# Designing a minibinder for a WYL domain-containing protein

This site asks a binder to satisfy an exposed strand edge, cover the nonpolar side chains around it, and accommodate the arginines along its rim. The target is a WYL domain-containing protein from Gammaproteobacteria, and the binder is a 71-residue miniprotein. All structures and binding effects described here come from prediction, and none from experiment.

Target sequence: MPNRHIDPKIVRGLVQAARGQLRVDVDYVSLSSEEQSGRNIVPHTLVYDGIRWHVRAYCEKKGEYLDFVMSRFRAEPELLDASPHGRDQDLEWNTQVTAVVIPNPSLSEGQQAIIGSDYAMTDGCLQLTQRIPLMHYALERMQVSYNDEHESHPLLYPLVLANREELIQQGCTFKLKNVDY

Starting binder: MSNNDDKAVIFILTFNEDDELVVSKTGGNAEQVEPLLKIKEEDLPDFIDKAPESPEEVIEEFKAELEEEEQ

Here is the predicted structure of the unmutated complex.
């Protein structure tokens, strides 16, 4: 699995900030906007999702906790003073929700049974319990469809999320709102 | 998709109250967080330099090394 290049000095700064619950001045390039901008963030957790390293941090610019793609930092972080915005104040991080995953209903009954057997499903489903900010990583790694675009391709997306509305009501935002791309 | 253990693994790295970096695993078949190892301050620089490029291999290497030191 090819891993993205990350400058060790950047990793060390983010880790030191997480250790001390410190504000850190970072320079971050957003893929969606192509802008490189300075931000003060308060890191608390590093996450490897099987593809990329992320850091979960409070973002002072946006006033919320977000995941940042670690390979997108550009300059050595500058450590600042302590912040109250740590891991214990990250309400979504401290909330677990349960996804219910079923065979795609657009498959035939026979096809659904094959998928159920492939995943050793109990009562026709799987359950996946995760912290709110981690749920979309877990679903994407399993290729679980949770939007209408994926449902039109049931052989490519043989698993679907059965309780999407319940998860949204519990605070799951899915996709890009959790990660600054 | 294939092996759920290999494909759904998410590593979480957080500091505990003793200033140790706790490496945990989550994912797979609706499993809970599984703590793998704790990295003490003295080992932290070496871990930080290696883990970003090869997380699974480095985590297993550190587990083996810590077990040898405890013997």
């Amino acid at each position: 699995m090819p891993n993205r290049h990350i400058d060790p000095k950047i990793v060390r700064g983010l880790v030191q900030a997480a250790r001390g619950q410190l504000r850190v001045d970072v320079d971050y390039v957003s893929l969606s906007s192509e802008e490189q901008s300075g931000r003060n963030i308060v890191p608390h957790t590093l996450v490897y999702d099987g593809i990329r390293w992320h850091v979960r941090a409070y973002c002072e610019k946006k006033g919320e906790y977000l995941d940042f793609v670690m390979s997108r930092f550009r300059a050595e972080p500058e450590l600042l003073d302590a912040s109250p915005h740590g891991r214990d104040q990250d309400l979504e991080w401290n909330t677990q929700v349960t996804a219910v995953v079923i065979p795609n209903p657009s498959l035939s009954e026979g096809q659904q049974a094959i998928i159920g057997s492939d995943y050793a499903m109990t009562d026709g489903c799987l359950q996946l319990t995760q912290r709110i900010p981690l749920m979309h990583y877990a679903l994407e790694r399993m290729q679980v469809s949770y939007n209408d675009e994926h449902e039109s391709h049931p052989l490519l997306y043989p698993l679907v999320l059965a309780n999407r509305e319940e998860l949204i009501q519990q605070g799951c935002t899915f996709k890009l709102k959790n990660v600054d791309y | 998709m294939s092996n759920n253990d290999d494909k759904a693994v998410i590593f979480i790295l957080t500091f505990n109250e003793d200033d140790e970096l706790v490496v945990s695993k989550t994912g797979g078949n609706a499993e809970q967080v599984e703590p793998l190892l704790k990295i003490k301050e003295e080992d932290l620089p070496d871990f930080i330099d290696k883990a970003p490029e090869s997380p699974e291999e480095v985590i297993e290497e550190f587990k083996a090394e810590l077990e040898e030191e405890e013997q």

The binder's first strand pairs with the target's backbone at Leu46 and Tyr48, while its helices lie against the target's Val11, Val15 and Trp53. Each trial modifies the best design so far, initially the starting binder, and is judged against it.

## The central strand and its flanking helices

Trial 1 puts serine in place of Met1 and tryptophan in place of Glu41. The predicted effect is negative. Position 1 makes no steady contact either way. In the first helix, tryptophan packs against the target's Gln16 and Arg19 but cannot keep glutamate's salt bridge to that arginine, so the added surface may be a poor exchange for the charge.

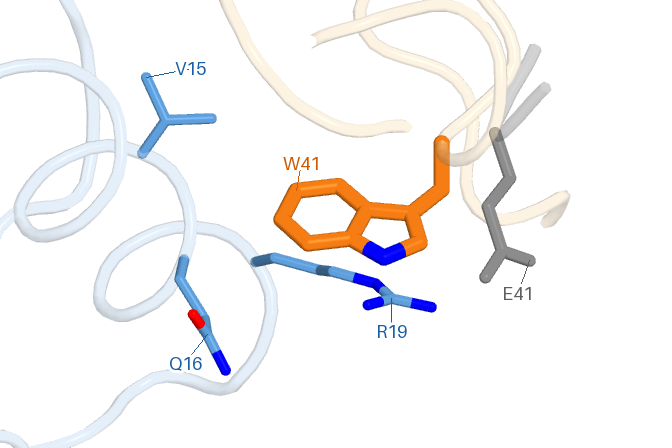
Tryptophan replaces Glu41 near the target's Val15, Gln16 and Arg19, with the old side chain gray, the new one orange and the target's residues blue. The close-ups each come from a single predicted structure, whose polar contacts are dashed; the text goes by what most predictions agree on, which may be fewer bonds.

Trial 2, with arginine in place of Phe11 and glutamine in place of Ala30, also has a negative predicted effect. Arginine preserves the strand's backbone hydrogen bond to the target's Tyr48, but loses the packing on it and brings positive charge near the target's Arg141, probably an unfavorable combination. Glutamine gives up a faint loop contact with the target's Thr129, and the binder shifts.

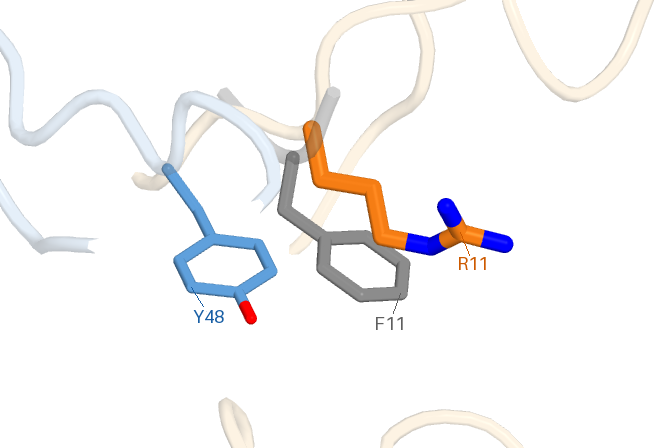
Arginine replaces Phe11 beside the target's Tyr48.

Trial 3 combines tryptophan in place of Ile10 with glutamate in place of Pro55, and the predicted effect is strongly negative. On the strand, tryptophan reaches beyond the target's Ala138 to Asp49, Gln130, Leu134 and Arg141. In the second helix, glutamate abandons proline's packing on the target's Tyr48 and Trp53. The binder moves, and its Ile12 leaves the target's Trp93 and Leu134. Either the added bulk or the lost proline could be responsible.

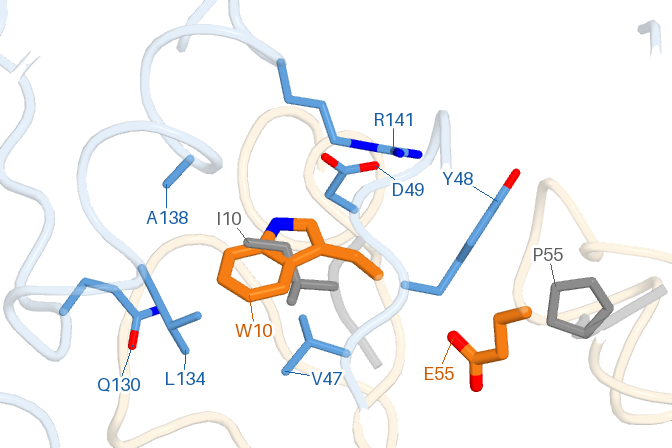
Tryptophan replaces Ile10 and glutamate replaces Pro55, shown with target residues including Tyr48, Asp49, Leu134 and Ala138.

In trial 4, lysine in place of Met1 and asparagine in place of Ala51 give a negative predicted effect. Lysine finds no steady partner. Alanine, in the first helix, only grazes the target's Trp53; with asparagine, a backbone hydrogen bond forms to the target's Arg4. The binding geometry changes and the binder's Phe11 loses its packing on the target's Tyr48. A polar side chain may suit this aromatic neighborhood poorly.

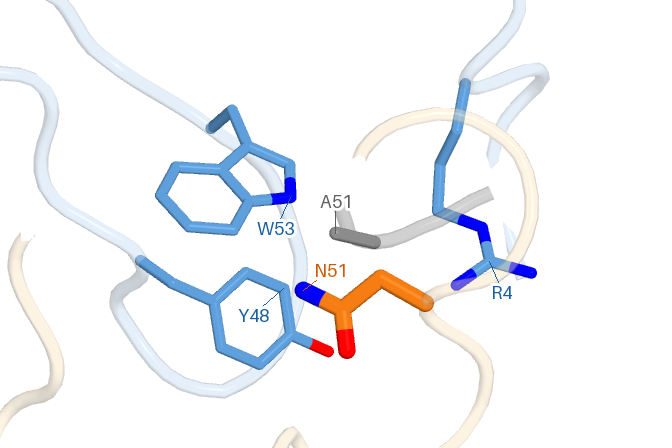
Asparagine replaces Ala51 near the target's Arg4, Tyr48 and Trp53, with the old binder laid onto the new pose.

Trial 5 tries isoleucine in place of Leu13 and serine in place of Thr14. The predicted effect is neutral. Isoleucine keeps the backbone bond to the target's Leu46 and the packing on Trp53, though it no longer packs on Leu46. Serine stays against the target's Thr45 and trades packing on Arg87 for a hydrogen bond. The strand seems to tolerate this conservative pair, which is not carried forward.

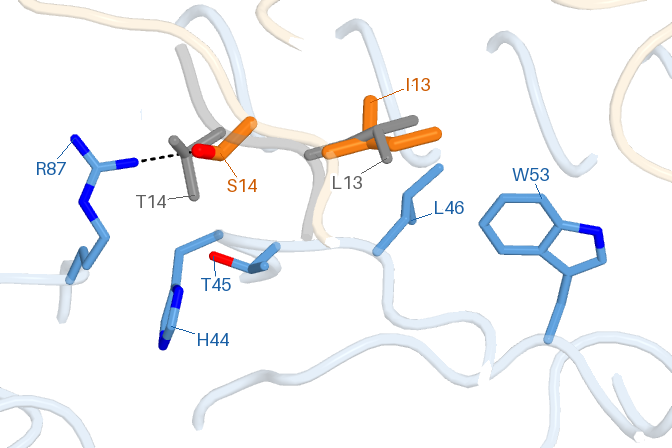
Isoleucine replaces Leu13 and serine replaces Thr14 beside the target's Thr45, Leu46, Trp53 and Arg87.

For trial 6, tyrosine in place of Ile12 and glutamate in place of Asp19, the predicted effect is negative. Tyrosine retains the target's Trp93 and Leu134 and adds Thr45 and Val47. On the second strand, glutamate loses aspartate's salt bridge to the target's Arg19 despite having the same charge, so reach and geometry may matter there. The binder's Ile48 also slips off the target's Arg12 and Val15.

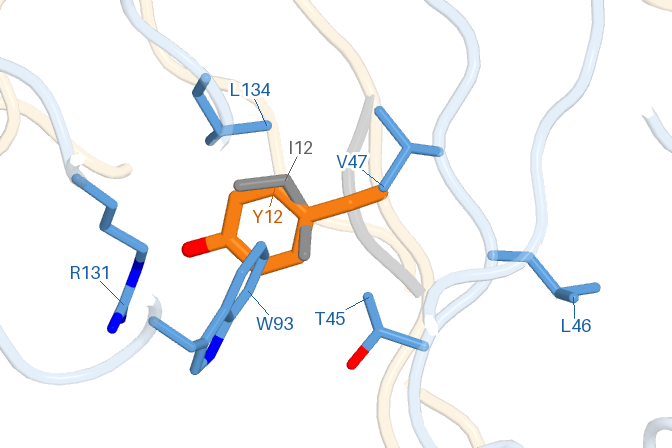
Tyrosine replaces Ile12 among the target's Thr45, Val47, Trp93 and Leu134.

## The loops and the tryptophan patch

Trial 7 places tyrosine at Gly27 and histidine at Glu53, for a negative predicted effect. Loop position 27 goes from brushing the target's Gln130 to a backbone hydrogen bond with it, while helix position 53 stays marginal to the target's Asn3. The binder's Ile12 and Thr14 lose packing. A large ring may strain the loop, though the local contacts do not explain the result.

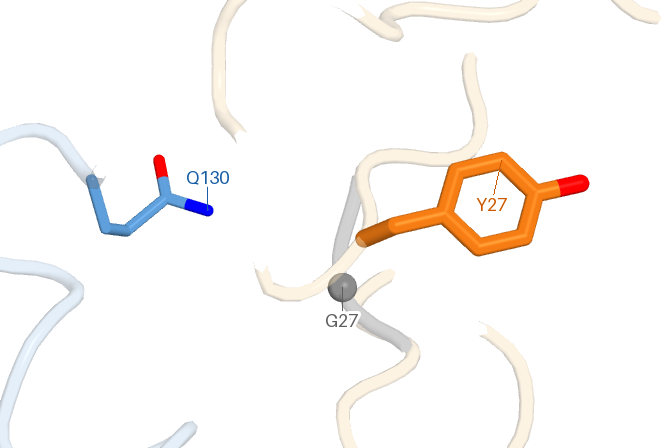
Tyrosine replaces Gly27 next to the target's Gln130.

With valine in place of both Ile10 and Ala30, trial 8 leaves predicted binding essentially unchanged. The shorter strand residue packs on the target's Tyr137 instead of Ala138. The loop valine packs on the target's Gln96, Thr129 and Gln130 and bonds to Thr129 backbone to backbone. These additions bring no net benefit, and the starting binder remains the best design so far.

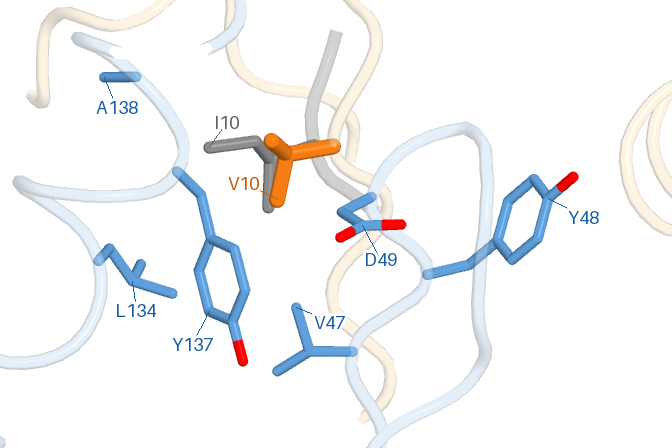
Valine replaces Ile10 near the target's Leu134, Tyr137 and Ala138.

Trial 9 introduces leucine in place of Lys7 and valine in place of Ala51. The predicted effect is positive. In the N-terminal loop, leucine exchanges a backbone hydrogen bond to the target's Arg141 for packing on Tyr119 and Met142. Valine packs on the target's Trp53, which alanine scarcely reaches. Both plausibly help by covering nonpolar surface, though their contributions cannot be separated. Both are kept in the new best design so far.

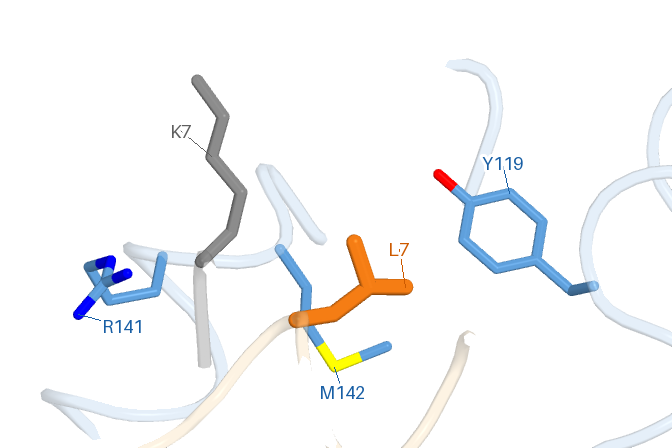
Leucine replaces Lys7 near the target's Tyr119, Arg141 and Met142.

Trial 10 adds phenylalanine in place of Val33 and threonine in place of Pro52, with a strongly negative predicted effect. The loop phenylalanine gains packing on the target's Arg131 and Leu134. Threonine rests against the target's Arg4, surrendering proline's packing on Val11 and its backbone hydrogen bond to Trp53. The rigid proline ring may be what seats this end of the first helix.

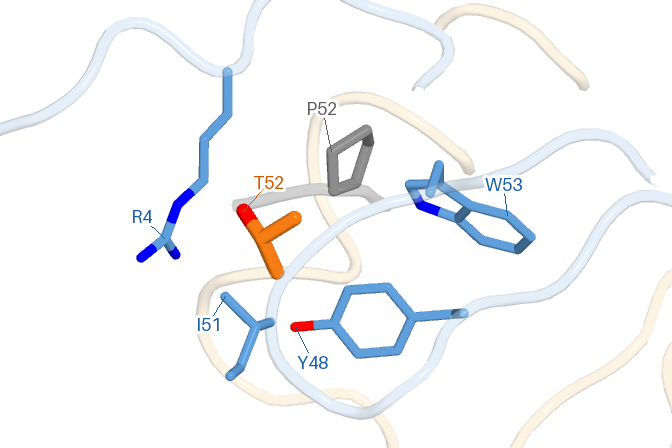
Threonine replaces Pro52 near the target's Arg4, Tyr48 and Trp53, with the old binder laid onto the new pose.

Serine in place of Thr14 and proline in place of Val51 make up trial 11, whose predicted effect is again strongly negative. Serine keeps the target's Thr45 but loses Arg87. Proline loses the target's Trp53, and the binder's Ile48 and Pro52 both leave the target's Val11. Since serine was tolerated in trial 5, suspicion falls on proline, which lacks a backbone NH and may distort the helix.

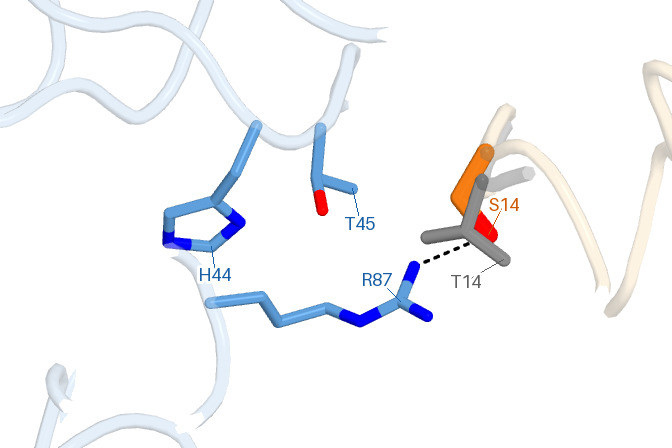
Serine replaces Thr14 beside the target's His44, Thr45 and Arg87.

## Side chains along the paired strand

Trial 12 uses asparagine in place of Met1 and glutamine in place of Thr14, and here the predicted effect is positive. Position 1 still has no steady contact. Glutamine keeps the packing on the target's Thr45 and Arg87 and adds a hydrogen bond to Thr45, making its longer polar side chain the likelier contributor. Elsewhere, the binder's Asn29 bonds to the backbone of the target's Thr129, and its Glu31 forms a salt bridge with the target's Arg131. Both replacements are carried forward.

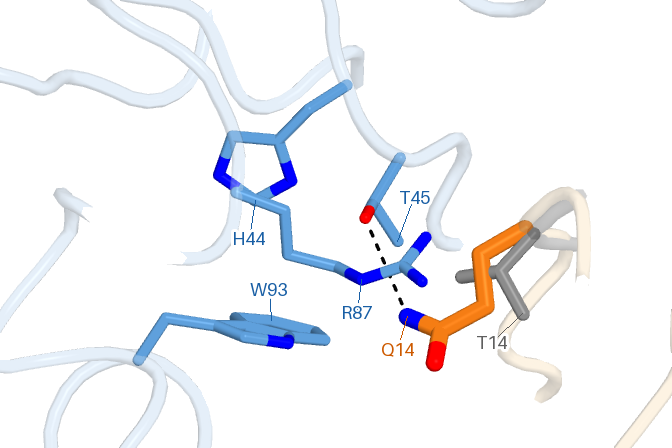
Glutamine replaces Thr14 near the target's Thr45, Arg87 and Trp93.

The predicted effect of trial 13, isoleucine in place of Ser2 and leucine in place of Phe15, is negative. Isoleucine brings an unengaged loop position onto the target's Tyr119. Leucine retains packing on the target's Arg19 and the backbone bond to Arg87, but loses Val15 and Ala18. It may be too small to span this helical surface as the ring does.

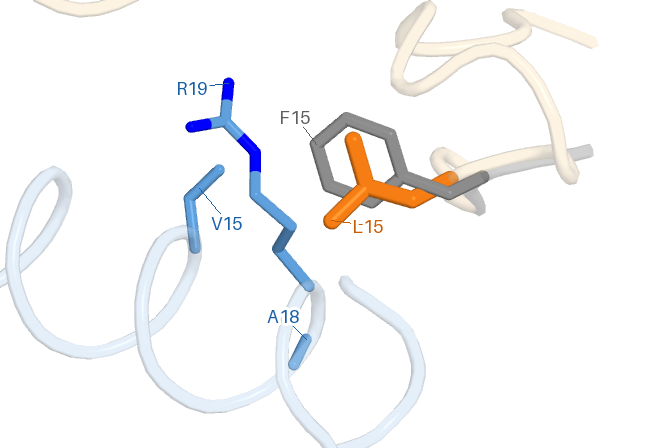
Leucine replaces Phe15 against the target's Val15, Ala18 and Arg19.

Trial 14 repeats isoleucine in place of Ser2, now with tyrosine in place of Phe11. Its predicted effect is negative too. Isoleucine makes no steady contact, and tyrosine keeps both the backbone bond and the packing with the target's Tyr48, so neither offers a direct explanation. As in trial 13, the binder's Asn4 leaves the target's Leu126 and its Pro52 leaves the target's Val11. The shared isoleucine could contribute to both outcomes.

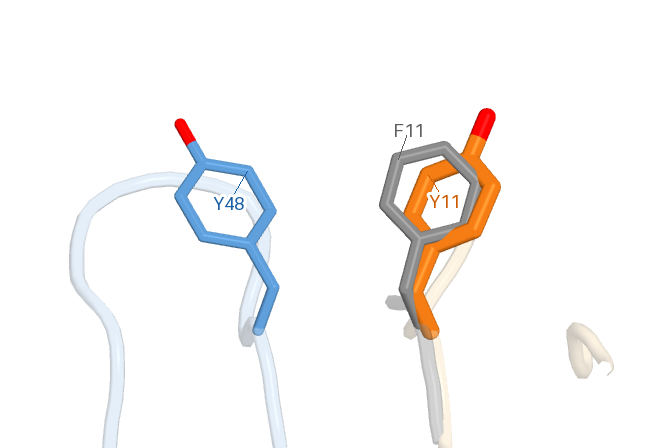
Tyrosine replaces Phe11 beside the target's Tyr48.

In trial 15, tyrosine in place of Phe15 and alanine in place of Gly27 have a neutral predicted effect. Tyrosine loses the target's Ala18 but holds Val15, Arg19 and the backbone bond to Arg87, suggesting that an aromatic ring preserves most of this position's role. Alanine, like glycine, only skims the target around Gln130. Neither replacement is kept.

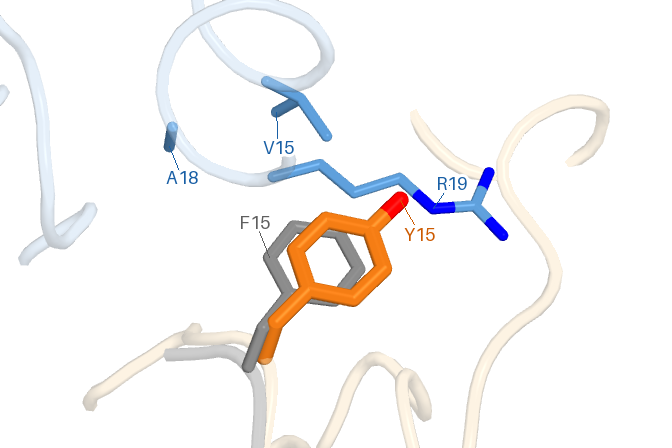
Tyrosine replaces Phe15 against the target's Val15, Ala18 and Arg19.

## The long loop and the second helix

Trial 16 sets proline in place of Ala30 and valine in place of Pro55. The predicted effect is strongly negative. The loop loses its light contact with the target's Thr129 and Gln130, along with the bonds made by the binder's Asn29 and Glu31. Valine only brushes the target's Tyr48 and misses Trp53. Together with trial 3, this suggests that proline's shape matters at position 55, although neither trial isolates it.

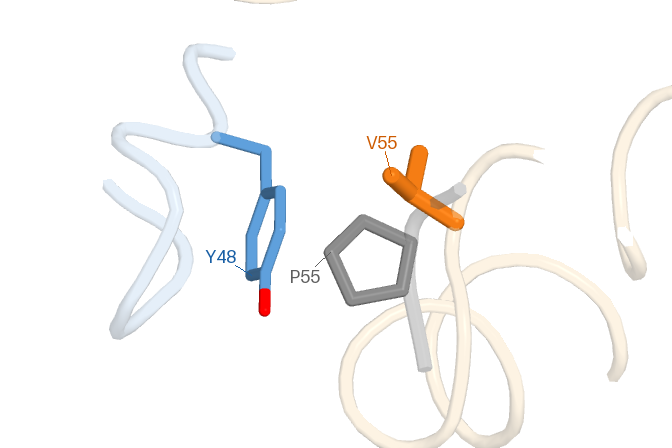
Valine replaces Pro55 near the target's Tyr48, with the old binder laid onto the new pose.

## The interface as a whole

The best design overall comes from trial 12 and carries Asn1, Leu7, Gln14 and Val51. Its predicted binding is far better than that of the starting binder, and its interface is modelled with confidence.

Final binder: NSNNDDLAVIFILQFNEDDELVVSKTGGNAEQVEPLLKIKEEDLPDFIDKVPESPEEVIEEFKAELEEEEQ

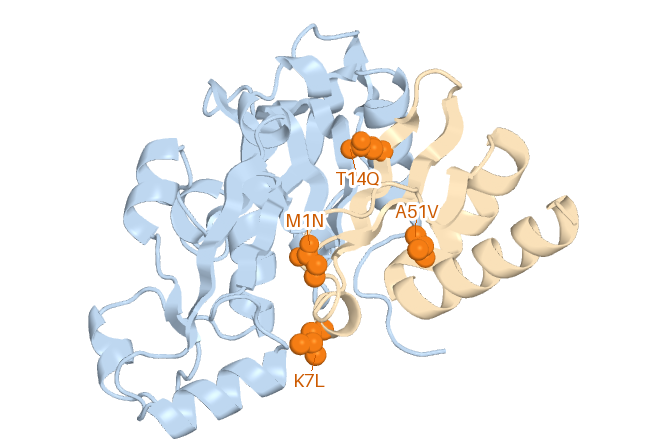
The whole final complex, with the target pale blue, the binder pale orange and the side chains that differ from the start as orange spheres.

The predictions favor a binder strand paired through positions 11 and 13 with the target's Tyr48 and Leu46. Along it, they favor aliphatic side chains at 10, 12 and 13, phenylalanine at 11, glutamine at 14 and an aromatic ring at 15. Around the target's Trp53, they favor the binder's Val51, Pro52 and Pro55. At the rim, they favor leucine at 7 against the target's Tyr119, and keeping the binder's Asp19 and Glu41 paired with the target's Arg19.

Because every replacement comes with a partner, the cautions are inferences. The predictions argue against removing either of those prolines, adding proline at 30 or 51, placing positive charge at 11, and putting bulky rings at 10, 12 or 27. They favor modest additions that leave the existing packing and salt bridges intact.